# Fitting a minibinder to a response regulator

The binder covers a surface formed by two target helices and the loop and strand between them. Tyrosines and aliphatic side chains offer places to pack, while arginines and glutamates offer charged partners. The target is a response regulator from Anthocerotibacteraceae, possibly a single domain of it.

Target sequence: MQKKLIVDQILFVDDDPAQCFLIKHCLSKDYQVTTAANVAEALVILQQLRPALVITDIVMPQASGFELAKAIQASDHAGQFPIVFISGENSLANRINSYRSGGEYFMSKPWSREELLAMVASSLRRSRNSRPLAMA

Starting binder sequence: MSESEQYLRNLEEALAAQRAQLAEYRALGEEDEEVREKIEAPGEDFVEAILDMIEEHRREERAAQ

In silico complex, binder last:
């Protein structure tokens, strides 16, 4: 039986409104997407939302996506969902730092809709296999 | 190019890019050993997800013929 009554919630964090619009366009058919323009806004949303996945840009004003990941790991959300980093710079150092900051995946810009969908599906499937029961 | 062909092309490009990244991780030195081990499993899962999407799409195309 398909689980069409429960839609996975995704929090997308990026200070670029064009990226926020594009992500919503790509994902909203299958997921409920909430966006935040910065780390502070994301943390406020996380007080009210338990997402299945957080996707965050690395470079943002005031605080980086790495700082968001560390804040999540220091909170009640620690270990509750995967964190994916997106970056315009696909350096090996950035990819290693993403995993050292608690991320599980890294995706480079530009990305295709299909690449994004595969990454989201992979992150959610892996999360379900490694986390306590959630109503799915 | 048809929508179906573009869909497969985009997945093939994502697959190639991810496999290239995995190769870089496998070449990491001893000072990065713990990071390498933790990077590879999610990367392998991503490759598998891409392959699953390609296979499912091709299966759907065969069923539609």
């Amino acid at each position: 039986m398909q689980k069409k009554l429960i839609v996975d919630q995704i929090l997308f964090v990026d200070d670029d409104p064009a990226q926020c619009f594009l992500i919503k366009h790509c994902l909203s058919k299958d997921y409920q997407v909430t966006t935040a323009a910065n780390v502070a806004e994301a943390l406020v949303i996380l007080q009210q939302l338990r997402p299945a996945l957080v996707i965050t840009d690395i470079v943002m004003p005031q605080a980086s996506g790495f700082e968001l990941a560390k804040a999540i790991q220091a909170s009640d959300h620690a270990g509750q969902f995967p964190i994916v980093f997106i970056s315009g710079e696909n350096s090996l150092a950035n990819r290693i730092n993403s995993y050292r900051s608690g991320g599980e995946y890294f995706m480079s810009k530009p990305w295709s809709r299909e690449e994004l969908l595969a990454m989201v599906a992979s992150s959610l499937r892996r999360s379900r296999n490694s986390r306590p029961l959630a109503m799915a | 190019m048809s929508e179906s062909e573009q869909y497969l092309r985009n997945l093939e490009e994502a697959l190639a890019a991810q496999r290239a990244q995995l190769a870089e991780y496998r070449a990491l030195g001893e000072e990065d050993e713990e990071v390498r081990e933790k990077i590879e499993a999610p990367g392998e899962d991503f490759v598998e997800a891409i392959l699953d999407m390609i296979e499912e799409h091709r299966r759907e195309e065969r069923a539609a013929q």

All structures and changes in binding described here come from computation, with nothing measured in a laboratory.

The binder has 65 residues, and every target residue named below has a number above 65. At the start, binder helix 1 runs from target E114 to R95, a loop passes I96 and R100, and helix 2 crosses Y99, Y105 and the target helix bearing A118 and R126. Each design makes two substitutions in the running best, initially the starting binder.

## The binder loop and its flanking helices

Does the D32Y and P42A design bind more tightly or more loosely than the starting binder?

Prediction: More tightly, and both substitutions are carried forward. In the binder loop, Y32 trades the aspartate's salt bridge with target R100 for packing against I96 and R100, while binder E34 picks up a bridge to that arginine. On helix 2, A42 only grazes E104, Y105 and R126, where proline packed. Binder Q18 also gains a hydrogen bond to Y105. The added ring or alanine's greater helix propensity could explain the gain.

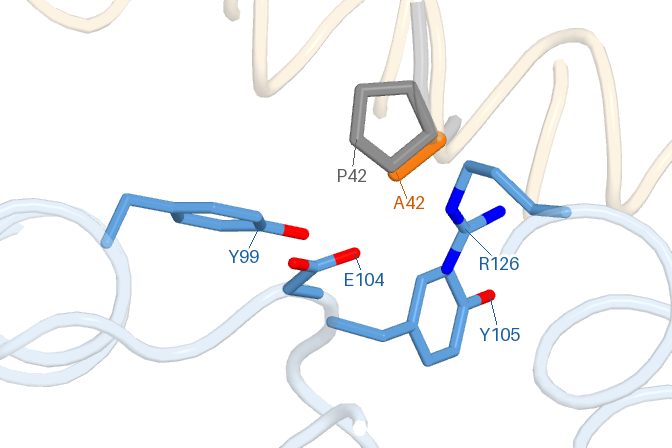
P42A near target Y99, E104, Y105 and R126, with the old side chain gray, the new one orange and target residues blue. Each close-up shows one of several predicted models, with close polar atoms joined by dashes; a bond that most other predictions lack is treated as absent in the text.

Do K38M and E48T weaken or strengthen the association with the target?

Prediction: They weaken it greatly. On helix 2, M38 still lies against target Y99 but cannot make lysine's hydrogen bond to the G103 backbone. Position 48 only brushes R125 before and after. The missing hydrogen bond may contribute, as may packing lost at binder F46 and I50.

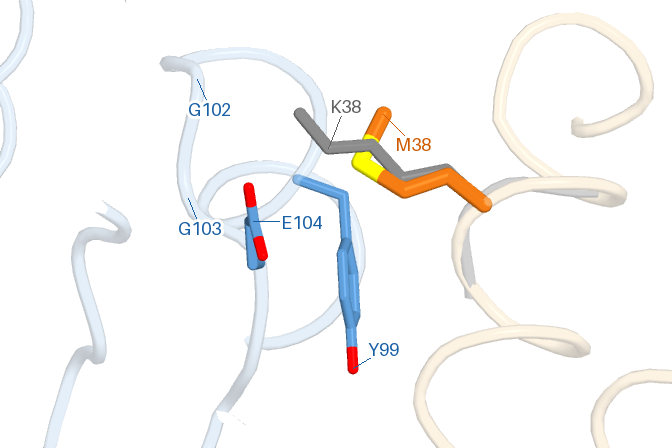
K38M beside target Y99, G102, G103 and E104.

How do E24D and D45K rate as changes to binding?

Prediction: Very harmful, most likely. Binder E24 on helix 1 and D45 on helix 2 form salt bridges with target R95 and R126, respectively, and the variant cannot be placed reliably. A shorter acid may fall short of R95, and lysine may be repelled by R126.

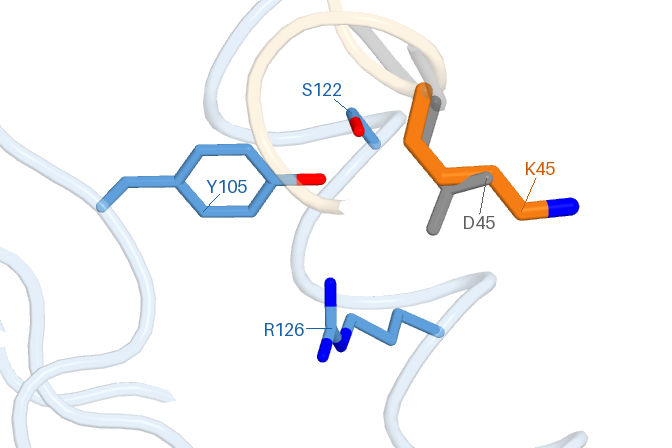
D45K with target Y105, S122 and R126.

With Y25V and F46L, is binding tighter or looser than in the running best?

Prediction: Much looser. On helix 1, Y25 hydrogen-bonds to target R95 and rests against R95 and I96, whereas valine hardly reaches R95. On helix 2, L46 keeps A118 and M119 but loses Y105 and E115. Both replacements are hydrophobic, which suggests that the size or shape of the rings matters.

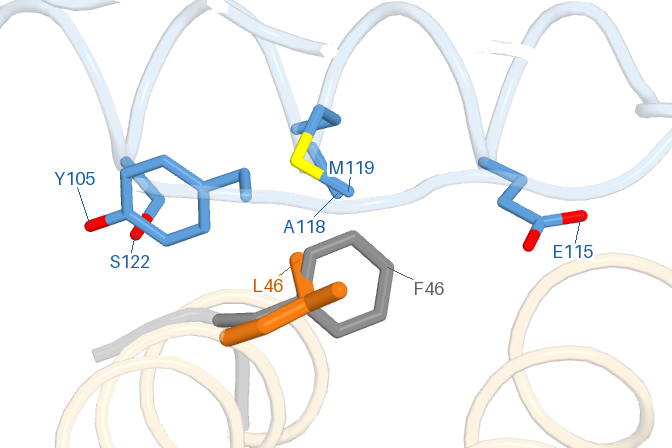
F46L among target Y105, E115, A118 and M119.

Is the association weakened or strengthened by Y25G and E34Q?

Prediction: Weakened sharply, with no dependable bound arrangement. Glycine removes the ring lying against target R95 and I96 and may loosen helix 1. In the loop, glutamine removes the charge that pairs with R100. Their separate effects are unknown.

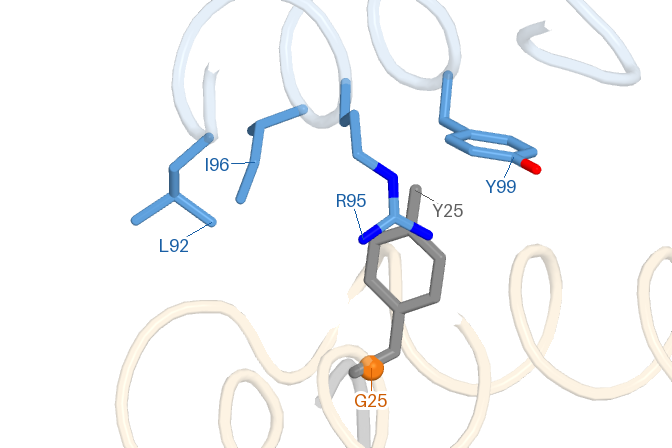
Y25G near target L92, R95, I96 and Y99.

## The hydrophobic patches around target M119 and I96

How would you rate the effect of D45G and F46L on binding?

Prediction: Harmful, most likely. G45 gives up the salt bridge with target R126, and L46 loses E115 while retaining Y105, A118 and M119. New backbone hydrogen bonds to S122 and a bridge from binder E48 to R125 apparently fail to compensate. Glycine's flexibility may also cost helix 2 some stability.

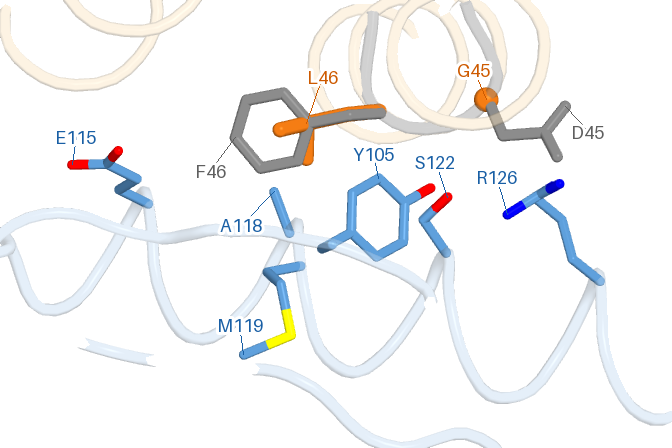
F46L and D45G with target Y105, A118, M119, S122 and R126.

Does a design with D45Y and F46M hold the target more tightly or more loosely?

Prediction: More tightly, making it the running best. Y45 replaces the salt bridge to target R126 with packing against R125 and R126 and a hydrogen bond to N129. Tyrosine suits such a site because its ring can lie along arginines while its hydroxyl reaches a polar partner. Flexible M46 retains Y105, A118 and M119, and binder E48 gains a bridge to R125. Neither substitution can be credited alone.

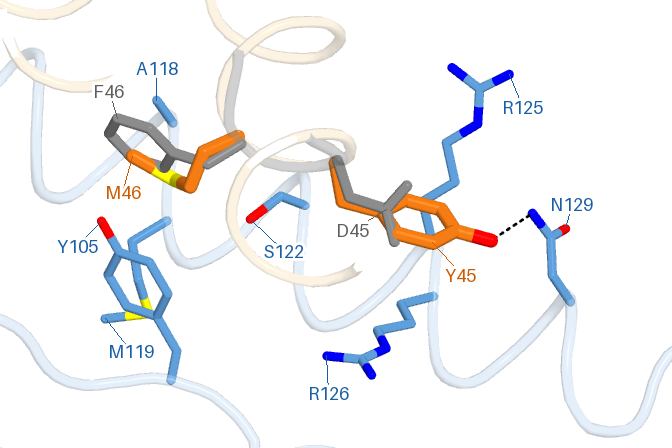
F46M and D45Y with target Y105, A118, M119, R125, R126 and N129.

Do M46V and M53I strengthen or weaken the association?

Prediction: They weaken it greatly, leaving the binder's placement uncertain. In the running best, these helix 2 methionines cover target Y105, L117, A118 and M119 between them. Valine and isoleucine are shorter and branch near the backbone, so they may fit this patch poorly.

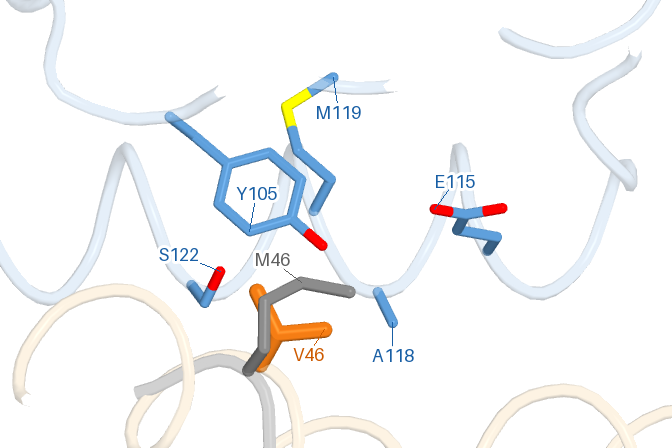
M46V facing target Y105, A118, M119 and S122.

What is the verdict on Y25Q and V35M for binding?

Prediction: Very harmful, most likely. Beforehand, binder Y25 leans on target R95, and loop residue V35 nestles among I96, Y99 and R100. The variant yields no trustworthy complex, so the lost ring and crowding by the longer methionine remain possible explanations only.

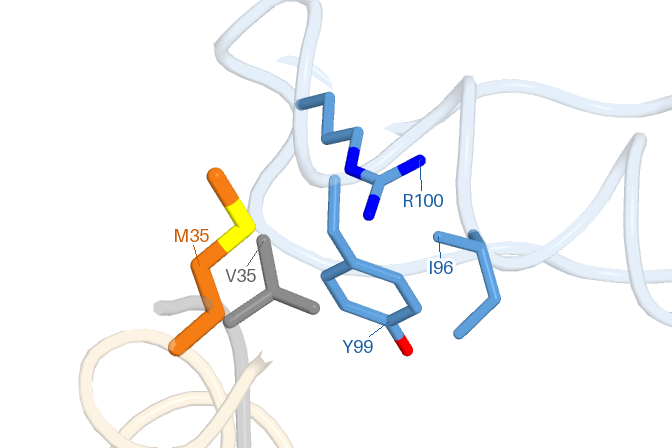
V35M near target I96, Y99 and R100, with the variant laid onto the earlier design's pose.

## Around target R100, R125 and R126

Do E31M and A49G make binding tighter or looser?

Prediction: Much looser, and no convincing binding position emerges. In the running best, loop residue E31 makes a backbone hydrogen bond to target R100, and A49 on helix 2 sits against A118 and S122. Glycine removes that methyl group and may destabilize the helix, while methionine might shift the loop.

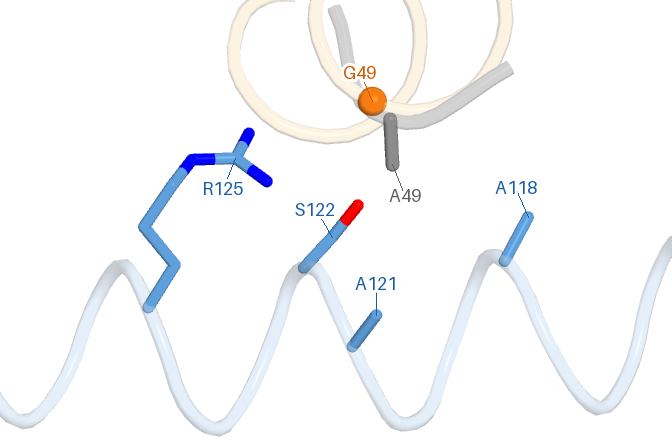
A49G opposite target A118, A121, S122 and R125.

Does pairing A42Y with E48L weaken or strengthen the association?

Prediction: It weakens it greatly. Y42 packs against target E104, Y105 and R126, which alanine only skims, but L48 loses glutamate's salt bridge and packing with R125. The lost charge pair may outweigh the added contact, or tyrosine may be too bulky here.

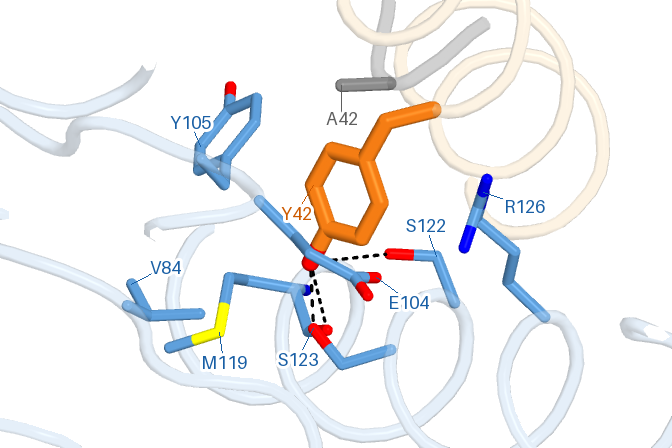
A42Y among target E104, Y105, M119, S122 and R126.

How do E31Q and E48A rate for binding?

Prediction: Very harmful, most likely. The loop's backbone hydrogen bond from position 31 to target R100 disappears, as does the bridge from position 48 to R125. Neither new residue keeps a consistent hold on the target. Removing negative charge near these arginines plausibly reduces attraction.

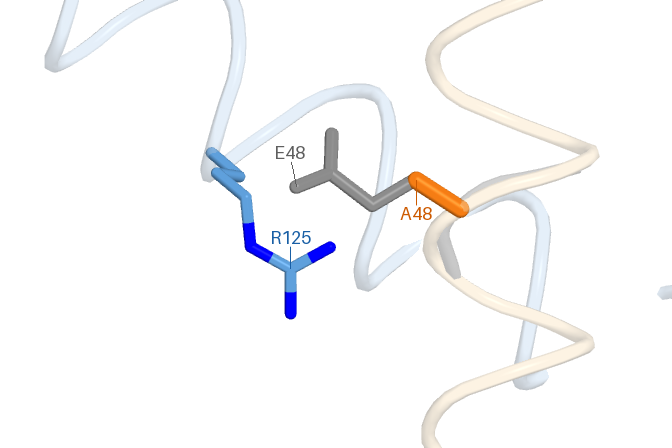
E48A beside target R125.

Is the E34T and E48Q design a tighter or looser binder than the running best?

Prediction: A much looser one. Salt bridges to target R100 and R125 dwindle to glancing contacts, although binder Y25 gains packing with L92 and K38 gains a hydrogen bond to the Y99 backbone. Glutamine is close to glutamate in size, which points to charge at position 48, though E34T may share the cost.

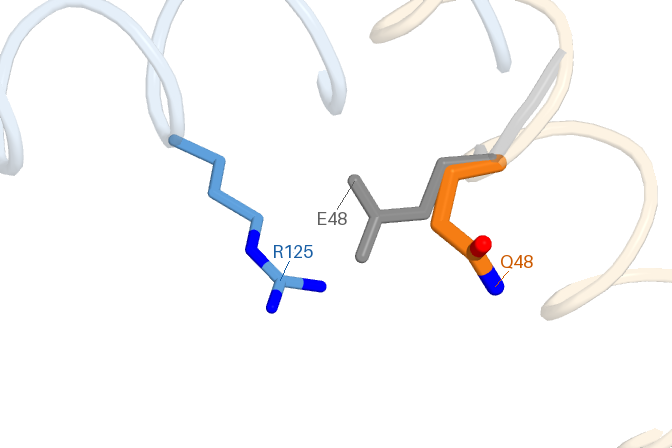
E48Q beside target R125.

Will I39M and A49T weaken or strengthen the association?

Prediction: They strengthen it, and both join the running best. On helix 2, M39 keeps target Y99 and extends to I96, while T49 keeps A118 and S122 and adds A121. Binder A42 also settles against Y99, and Y45 gains a backbone hydrogen bond to S122. Together, a longer side chain and a slightly larger one appear to fill the interface more completely.

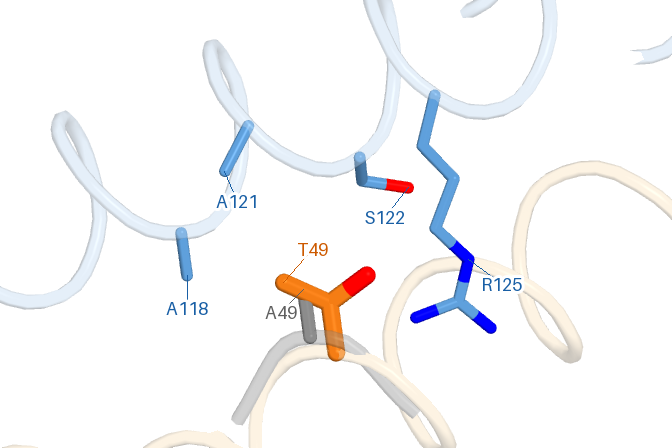
A49T opposite target A118, A121, S122 and R125.

## The charged rim, from target E114 to the arginines

How would you judge Y7H and Y45D as changes to binding?

Prediction: Neutral, most likely, so the running best keeps both tyrosines. On helix 1, H7 stays against target E114 and adds a hydrogen bond to it. D45 loses N129 but forms salt bridges with R125 and R126, while binder D52 loses its own bridge to R125 and A42 and T49 lose some packing. Gains and losses may cancel.

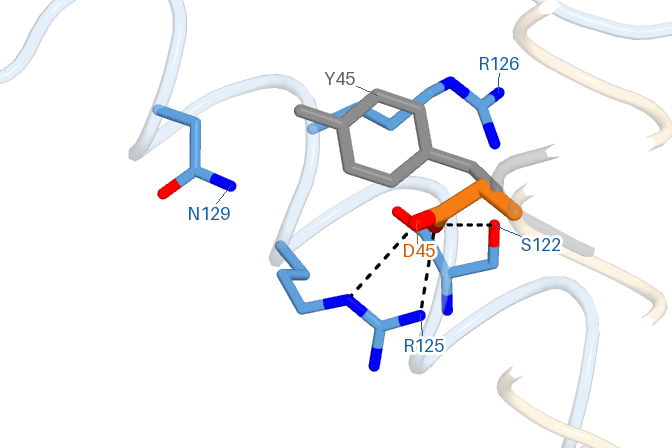
Y45D with target S122, R125, R126 and N129.

Does the binder hold on more tightly or more loosely with E24D and A42E?

Prediction: Much more loosely. The shorter D24 loses the salt bridge to target R95. E42 gains hydrogen bonds to Y99 and the Y105 backbone and a bridge to R126, but sits close to negatively charged E104. That repulsion, the lost reach at position 24, or both may outweigh the new bonds.

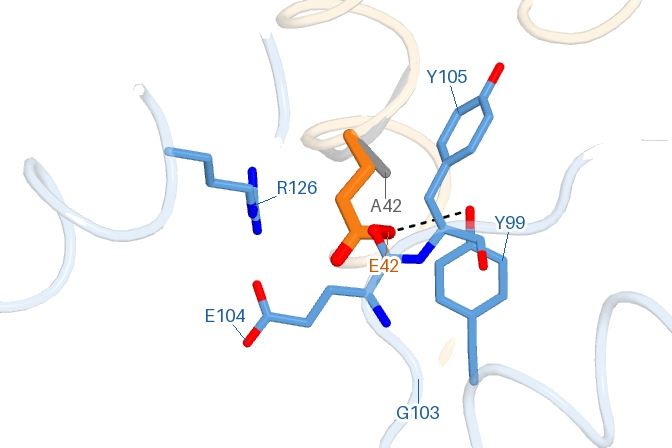
A42E among target Y99, E104, Y105 and R126.

Do E34L and T49R strengthen or weaken the association?

Prediction: They do neither, and are not carried forward. L34 gives up the bridge to target R100. R49 keeps A118 and A121 but loses S122, and binder D52 no longer pairs with R125. These salt bridges may be dispensable, or offset by new contacts from binder Y25 to L92 and R95.

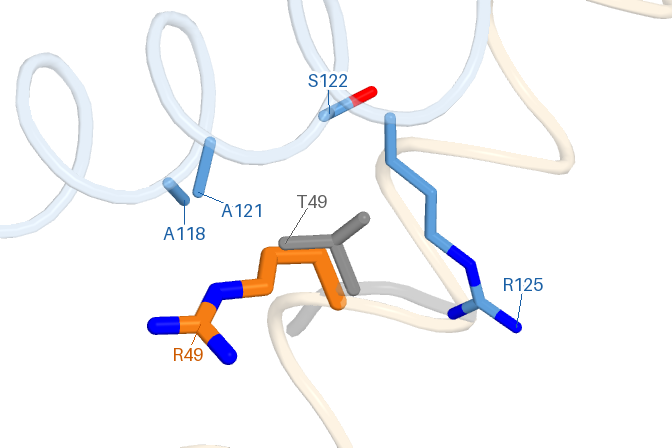
T49R near target A118, A121, S122 and R125.

How does the combination of N10W and Y25D rate for binding?

Prediction: Harmful, most likely. On helix 1, W10 lies against target E114 without asparagine's hydrogen bond. D25 exchanges ring packing on R95 for a salt bridge, but binder E24 loses its own bridge to that arginine. The new acid thus seems to displace an existing charge pair at the cost of packing.

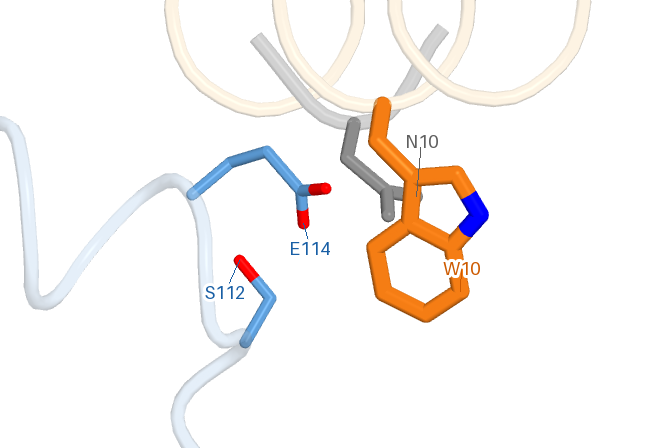
N10W beside target S112 and E114.

With L11K and E24Q, does the design bind more tightly or more loosely?

Prediction: Much more loosely, with no reliable placement on the target. In the running best, these helix 1 residues pack against target E114 and bridge to R95, respectively. Lysine might seem a natural partner for E114, but it may sacrifice leucine's packing, and neutral glutamine cannot form a salt bridge.

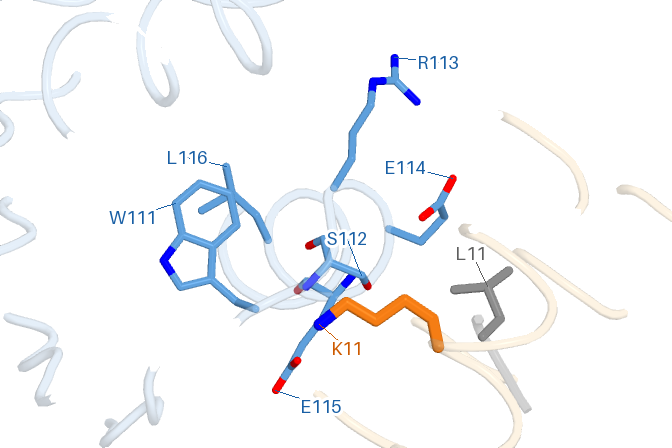
L11K near target S112, R113, E114 and E115, with the variant laid onto the earlier design's pose.

## The whole interface

The overall best design carries D32Y, I39M, P42A, D45Y, F46M and A49T. It is predicted to bind far better than the starting binder, and its interface is modelled with confidence.

Final binder sequence: MSESEQYLRNLEEALAAQRAQLAEYRALGEEYEEVREKMEAAGEYMVETILDMIEEHRREERAAQ

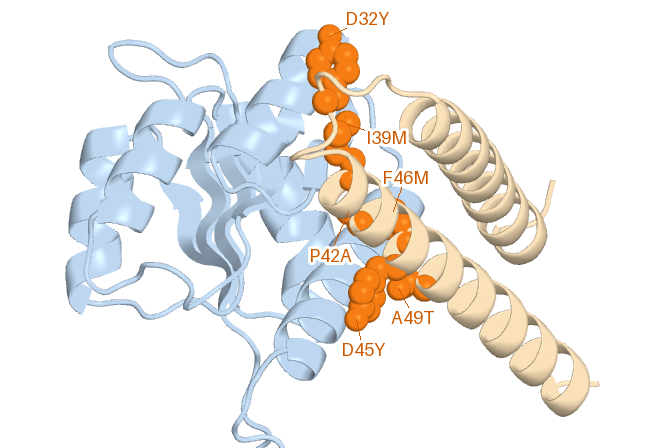
The final complex, with the target pale blue, the binder pale orange and side chains that differ from the start shown as orange spheres.

Because substitutions come in pairs, preferences at single positions are inferences. The predictions favor a largely hydrophobic center. Binder Y32, V35 and M39 cover the target's I96 and Y99 patch, with a small alanine at position 42. Long, flexible M46 and M53 cover the patch around A118 and M119, joined by threonine at position 49, where arginine also appears tolerated.

Around this center, the predictions favor glutamates at binder positions 24 and 48, facing target R95 and R125, and tyrosine at position 25 against R95. Position 45 accepts tyrosine or aspartate beside R126, while the acid at position 34 seems less essential. Binder Y7, N10 and L11 hold the E114 edge, and Q18 and K38 supply hydrogen bonds.

The predictions disfavor designs that shorten or neutralize E24, neutralize E48, remove the Y25 ring, or put glycine in the contacting helices. They also argue against leucine or valine at position 46, tyrosine or glutamate at position 42, and lysine at position 45, next to the target's arginines.